Student: The target is a HicB-like antitoxin domain-containing protein from Bryobacterales: MEYFAKFEPDPDSGFVIEFPDFGWGVSQGDDEEDGRRMATDLLTTMVQEHIRTGKELPNPGKFRGPKYRLIRLPAIQGMKAELYLALRRSGMTKAQLARRIGISKDEVDRVLDLSRHTRVERLEAAFAALGKQITIAIQDAA

The starting minibinder is: MRKPKKLNLYADGEYRVFNLTDEEAEYFEEVSKDAPTFEFEGKRYEIILLQVGKKRFIVNAREIQ

A model of the two together, with the target as the first chain:
């Protein structure tokens, strides 16, 4: 799961960072590496906030220009966000998902919480209950 | 809880951005361990994300009742 971030240069150095698709949230960075790290933290936080409040995740837009960078969620957090989208699209309730996996509704809430640890086997079981399978692709870092 | 001084606000609906002084940022880092809230201009906010950099101390916050 990935979204473009706009890195607006500061007069001295560093960046002010925002995500056009979300319409809220501001991050910053001292340089490119710090900015990408801080933008990833902000993106994770915004996605978690939408999941926590039952809001839709915005569709990722395409943005062009030297100020835009593609920011990707960390792998586990990205899987949780994709699980949330799959659950919403299915129309299945959290209670129904919990029954299909054999866990409590509170445990489903933890699986969907980006700040909480979840075993990969639990994520695989949740996707399987929705008729989905995780596949993995490894790419060179940009 | 001590009210932040000299805040710069960027409003975005129910979410707001605060630019903090060094002293305010140290305070907010300490209180964030306990899911902190604060008041500003008669409204209550929950800290969603605090980021501390060399030139900026930014808080993303959500207004709460």
């Amino acid at each position: 799961m990935e979204y473009f971030a706009k890195f607006e240069p500061d007069p001295d150095s560093g960046f002010v960072i925002e995500f056009p698709d979300f319409g809220w949230g501001v991050s910053q960075g001292d340089d490119e590496e710090d900015g990408r790290r801080m933008a990833t933290d902000l993106l994770t936080t915004m996605v978690q906030e939408h999941i926590r409040t039952g809001k839709e995740l915005p569709n990722p837009g395409k943005f062009r220009g030297p100020k835009y960078r593609l920011i990707r969620l960390p792998a586990i957090q990205g899987m949780k966000a994709e699980l949330y989208l799959a659950l919403r699209r299915s129309g299945m309730t959290k209670a129904q998902l919990a029954r299909r996996i054999g866990i409590s509704k509170d445990e489903v809430d933890r699986v969907l919480d980006l700040s909480r640890h979840t075993r990969v086997e639990r994520l695989e079981a949740a996707f399987a209950a929705l008729g989905k399978q995780i596949t993995i692709a490894i790419q060179d870092a940009a | 809880m001590r009210k932040p001084k000299k805040l710069n606000l960027y409003a975005d609906g129910e979410y707001r951005v605060f630019n903090l002084t060094d002293e305010e940022a140290e305070y907010f880092e300490e209180v964030s361990k306990d899911a902190p809230t604060f008041e500003f201009e008669g409204k209550r906010y929950e800290i969603i994300l605090l980021q501390v950099g060399k030139k900026r101390f930014i808080v993303n916050a959500r207004e709460i009742q």

What is the site like?

Tutor: The target offers a strand carrying V26, S27 and Q28, with W24 and G25 just before it, and a helix presenting M38, D41, L42, T45, E49 and R52. Its charged D10, D12, D30 and K55 border the site. All structures and outcomes here are computed, not measured. Each variant is made from the best design so far, and its swaps carry forward only if it improves on that design.

Student: Is the binder swap D34->G favourable or unfavourable for binding?

Tutor: Neither; it looks neutral in the prediction. This loop position makes no steady contact with the target as aspartate or glycine.

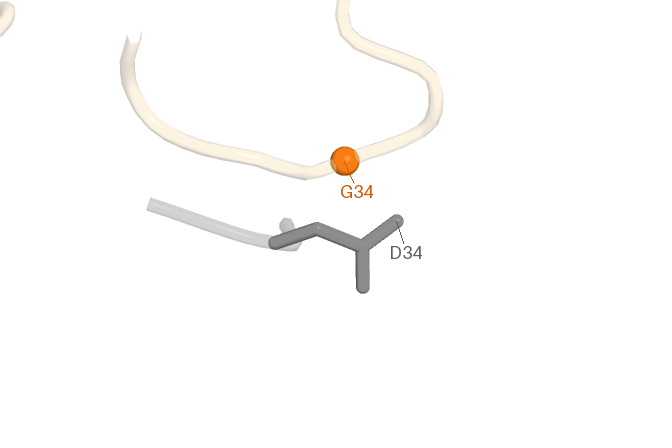
D34->G, with no target residue close enough to draw; close-ups show old side chains gray, new ones orange and target residues blue. In every panel, a dashed line is a polar contact in that particular model; the description keeps to bonds found in a majority of the models.

Student: Is the interaction likely to be reinforced by E14->D with I58->V?

Tutor: No, it is likely undermined. Binder E14 forms a loop salt bridge with target K55, which the shorter aspartate hardly reaches. On the strand, valine keeps I58's contact with target Q28 and adds V26, but binder K54 loses its backbone hydrogen bond to target D30. The lost salt bridge is a plausible cause, though neither swap is isolated.

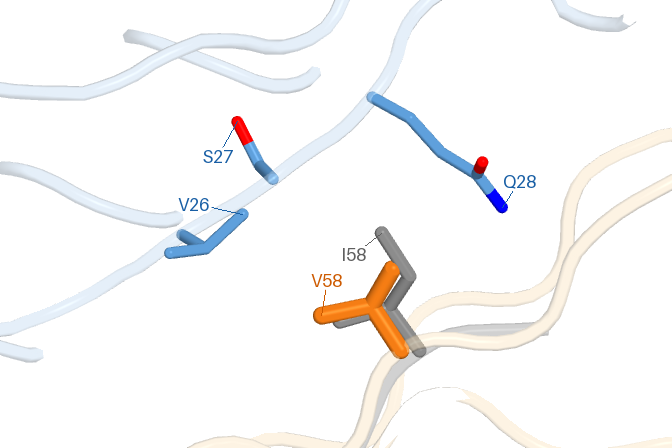
I58->V with target V26, S27 and Q28.

Student: Should I expect L49->M to boost binding?

Tutor: No, expect a decline. Binder L49 sits on a strand, against the target helix at L42 and T45. Methionine keeps both and reaches D41. Despite some gains elsewhere, binder E14 loses its salt bridge, and binder Y15 loses its packing on target W24 and its hydrogen bond to target E49. The longer side chain may shift how the binder sits.

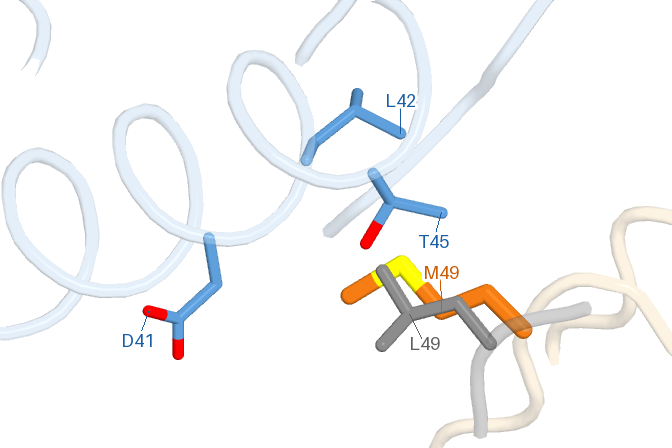
L49->M with target D41, L42 and T45.

Student: Good or bad for binding: D12->R with L49->M?

Tutor: Neither good nor bad, as modelled. Binder D12, in a loop, has no steady contact, whereas arginine hydrogen-bonds to the backbone of target F22 and rests against G23. Methionine again adds target D41, while binder Q51 loses target M38. Since L49->M alone does worse, arginine may be offsetting its cost.

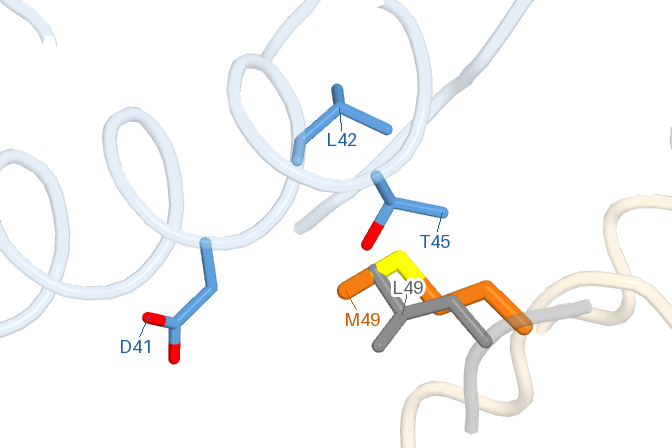
L49->M with target D41, L42 and T45.

Student: Does I48->T with Q51->E undermine what the best design so far does well?

Tutor: Yes, the predicted loss is large, and no reliable binding arrangement emerges. Both positions lie on one binder strand. I48 packs against target W24, while Q51 touches target S27 and M38, hydrogen-bonding to S27 and the M38 backbone. Threonine offers less nonpolar surface, and glutamate cannot donate a side-chain hydrogen bond. Either could matter.

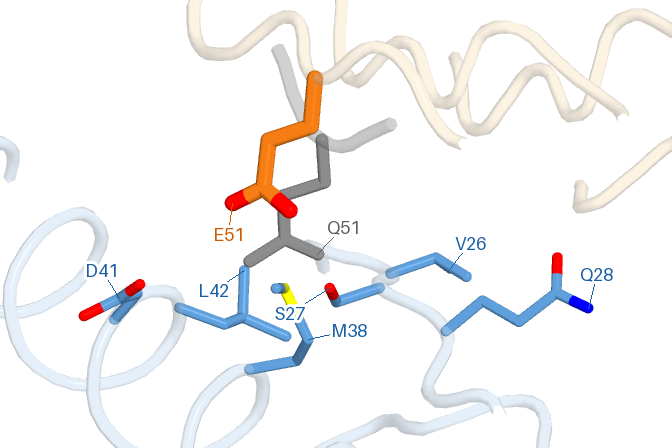
Q51->E with target V26, S27, Q28, M38, D41 and L42.

Student: Is L49->Q with Q51->E favourable or unfavourable?

Tutor: Strongly unfavourable in the prediction, with no trustworthy placement of the binder. Glutamine would put a polar group against target L42, and glutamate a negative charge near target D41. The blame cannot be divided between them.

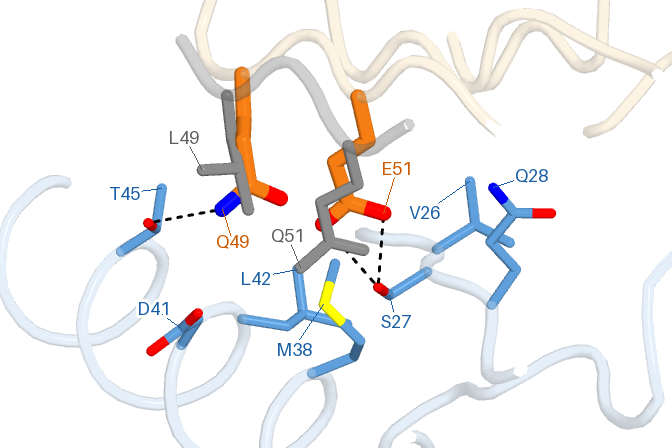
L49->Q and Q51->E with target V26, S27, Q28, M38, D41, L42 and T45.

Student: Is the interaction likely to be reinforced by R56->V with N60->S?

Tutor: No, it is likely badly undermined, and the binder's position becomes uncertain. Its loop residue R56 pairs with target D10 and lies against Q28, and its strand residue N60 hydrogen-bonds to the target V26 backbone. Valine cannot make the salt bridge and serine may fall short, but their effects are not separated.

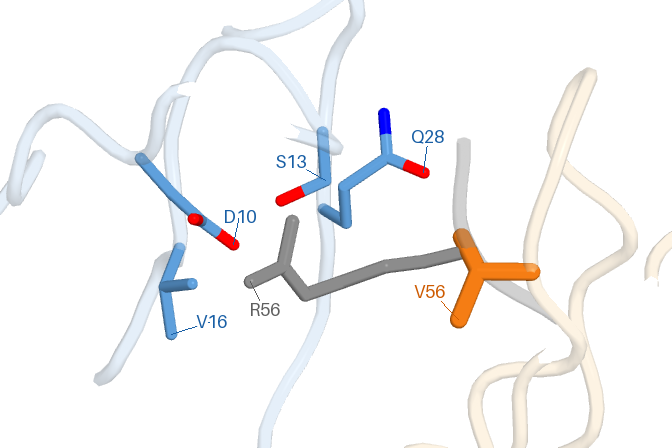
R56->V with target D10, S13, V16 and Q28.

Student: Should I expect N60->Q to boost binding?

Tutor: No, expect a steep decline, with no dependable model of the complex. Glutamine has the same amide as asparagine, one carbon further out. That suggests the hydrogen bond to the target V26 backbone needs a precise reach.

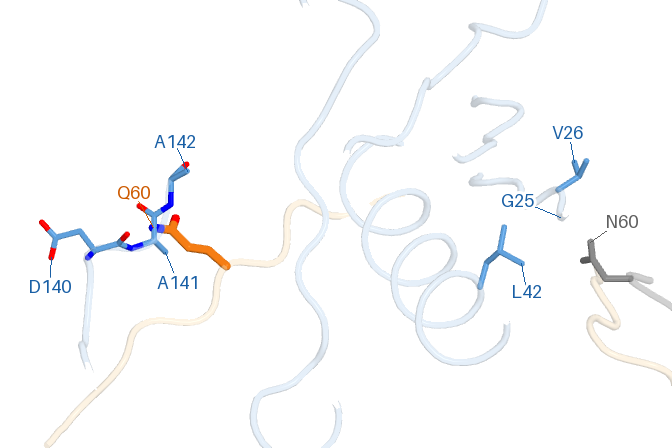
N60->Q, laid onto the earlier design's pose, with target G25, V26, L42, D140, A141 and A142.

Student: Good or bad for binding: D12->W?

Tutor: Neither, by the prediction. Unlike aspartate, tryptophan reaches the target, hydrogen-bonding to the G23 backbone and packing against G23 and W24. Binder I48 also gains target T45. Extra contacts evidently need not make a better design.

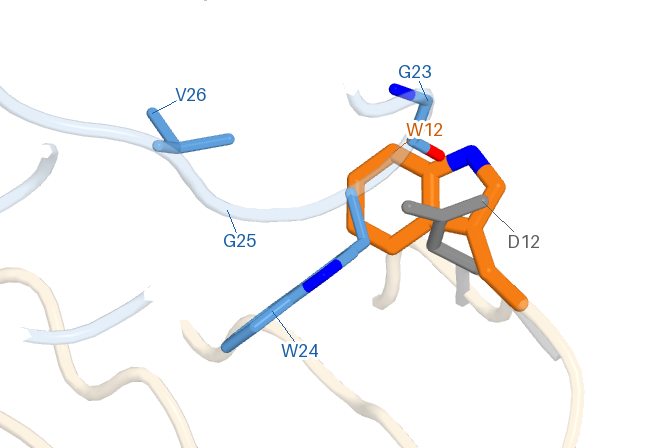
D12->W with target G23, W24, G25 and V26.

Student: Does Y15->F with Q51->D undermine the best design so far?

Tutor: Yes, severely in the prediction, and the binder finds no convincing position. Its loop residue Y15 packs against target W24 and E49 and hydrogen-bonds to E49 and K55; phenylalanine lacks the hydroxyl for such bonds. Aspartate at binder position 51 is shorter and negatively charged. Either swap, or both, could be responsible.

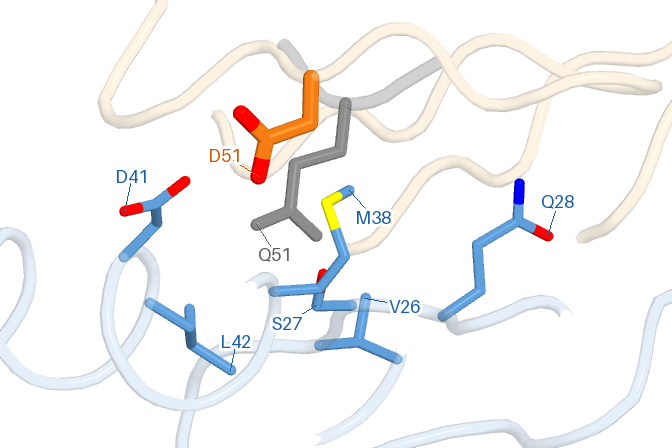
Q51->D with target V26, S27, Q28, M38, D41 and L42.

Student: Is Q51->N favourable or unfavourable?

Tutor: It is predicted to be unfavourable, and the binder's placement is again unreliable. Asparagine keeps the neutral amide but is shorter, so bridging target S27 and M38 probably takes glutamine's length as well as its chemistry.

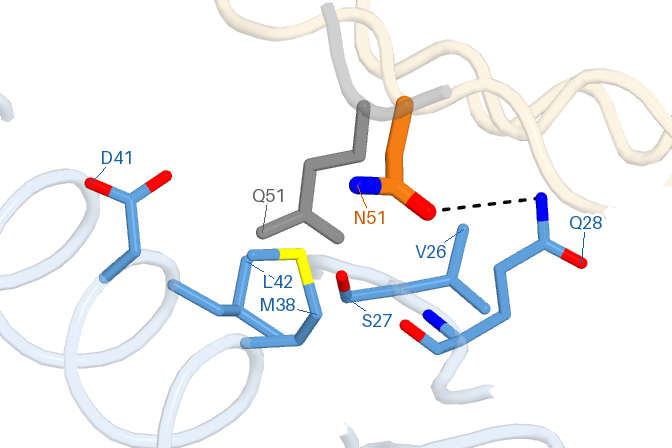
Q51->N with target V26, S27, Q28, M38, D41 and L42.

Student: Is the interaction likely to be reinforced by D22->E?

Tutor: Yes, likely reinforced, and this becomes the best design so far. Neither residue at this binder helix position touches the target steadily. Binder Q51 gains a hydrogen bond to the target Q28 backbone, but the contacts do not explain how. Glutamate generally suits helices better than aspartate, so the effect may be indirect.

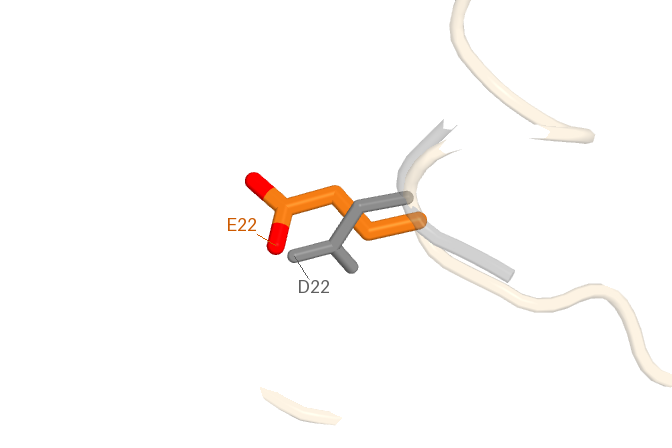
D22->E, with no target residue close enough to draw.

Student: Should I expect D12->K to boost binding?

Tutor: No, expect no change. Lysine hydrogen-bonds to the target F22 backbone and lies against G23 and W24. Like tryptophan, it adds contacts where aspartate has none, with no net predicted benefit.

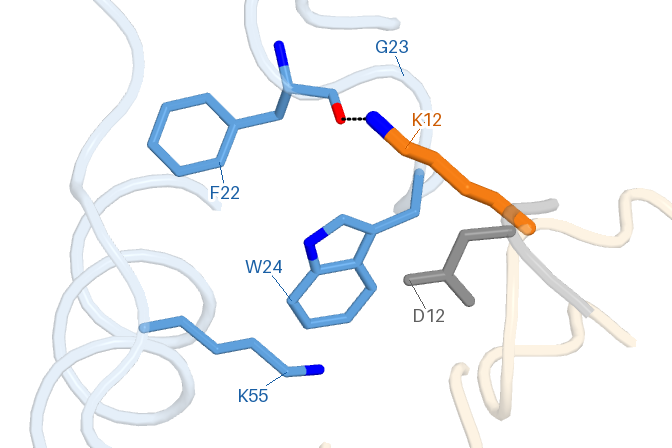
D12->K with target F22, G23, W24 and K55.

Student: Good or bad for binding: L49->P?

Tutor: Bad, in the prediction. Binder L49 now packs against target D41, L42 and T45, but proline only grazes T45. The binder shifts, its L50 takes over target L42 and T45, and its Q51 loses target S27 and Q28. Proline lacks a backbone NH and probably distorts the strand.

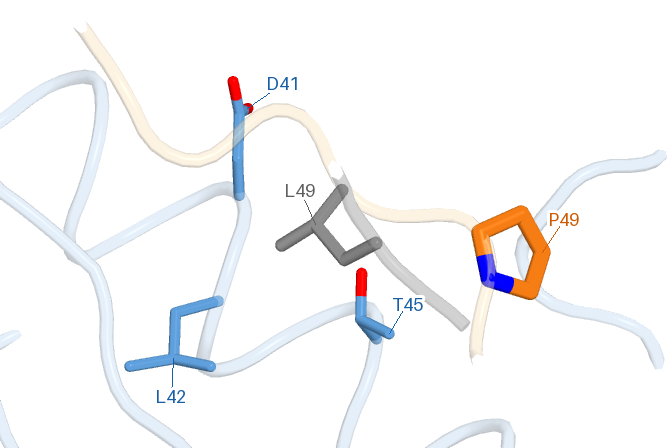
L49->P with target D41, L42 and T45.

Student: Does N19->K with E24->Q undermine the best design so far?

Tutor: No, it is predicted to build on it, and both swaps carry forward alongside E22. On a binder strand, K19 just brushes target V16 and Q28, where asparagine made no steady contact. Helix position 24 makes none either way. Elsewhere, binder Y10 gains target V16, and binder R56 bonds to the target D12 backbone. Binder Q51 gains a hydrogen bond to target D41 but loses its Q28 bond and S27 packing, and binder K54 stops packing on target D30. Both swaps make the binder more positive, which may suit this largely acidic site, but neither can be credited alone.

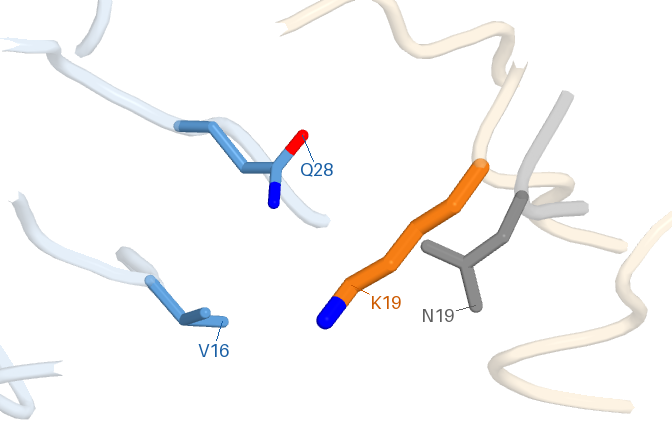
N19->K with target V16 and Q28.

Student: Is L49->I with N60->S favourable or unfavourable?

Tutor: Very unfavourable, as computed, with no credible bound arrangement. Isoleucine branches nearer the backbone and may fit the target helix less well, while serine may miss the target V26 backbone. Both variants containing N60->S fare badly, but each includes another swap.

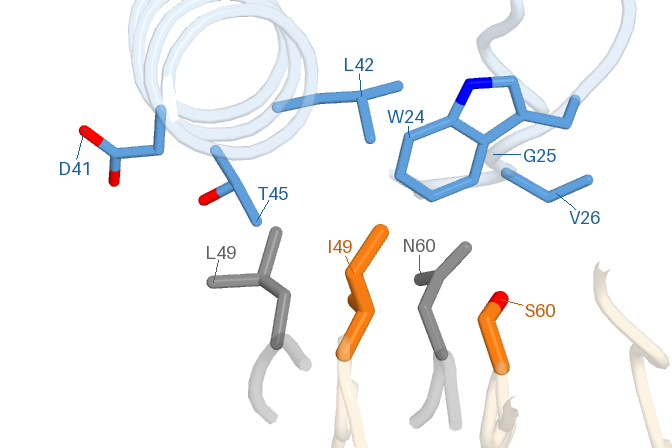
L49->I and N60->S with target W24, G25, V26, D41, L42 and T45.

Student: Is the interaction likely to be reinforced by K19->I with L49->M?

Tutor: No, it is likely greatly undermined. Isoleucine loses lysine's charge and its light touch on target V16 and Q28, and methionine keeps target L42 and T45 but not D41. Binder Y10 gains a hydrogen bond to target E18 but leaves V16 and V26, and binder Q51 loses its bond to the target M38 backbone. L49->M alone does worse in the starting design, so it may contribute here too.

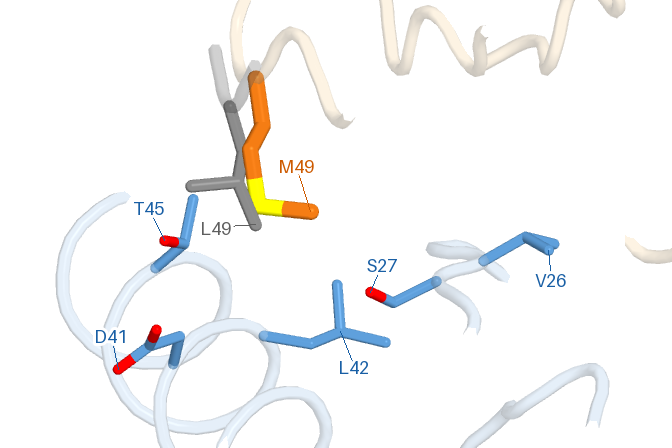
L49->M with target V26, S27, D41, L42 and T45.

Student: Which design comes out best overall?

Tutor: The one with N19->K, D22->E and E24->Q, which is predicted to bind far better than the start, with a confidently modelled interface: MRKPKKLNLYADGEYRVFKLTEEQAEYFEEVSKDAPTFEFEGKRYEIILLQVGKKRFIVNAREIQ

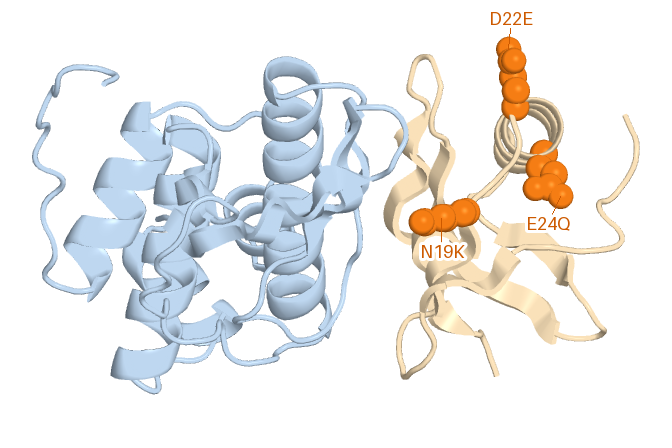
The final complex, target pale blue and binder pale orange, with side chains that differ from the start as orange spheres.

Student: So what does this target want from a binder?

Tutor: The predictions favor leucine at binder position 49 against the target helix, glutamine at 51 reaching target S27, M38 and D41, and asparagine at 60 meeting the target V26 backbone. Single swaps support these three most directly.

Around them, binder Y10, Y15, V17, I48 and I58 supply aromatic or nonpolar packing, chiefly on target W24 and V26. Long charged side chains pair up at the edges: binder E14 with target K55, binder E46 with target R52, binder R56 with target D10 and D30, and binder R62 with target E49, despite the like charge of target R52 nearby. None of these is isolated by a swap.

The predictions also favor E22, and K19 with Q24, although these scarcely touch the target, while the single swaps at binder positions 12 and 34 make little difference. They argue against changing the amide's length at 51 or 60, against methionine or proline at 49 and, less certainly, against a negative charge at 51.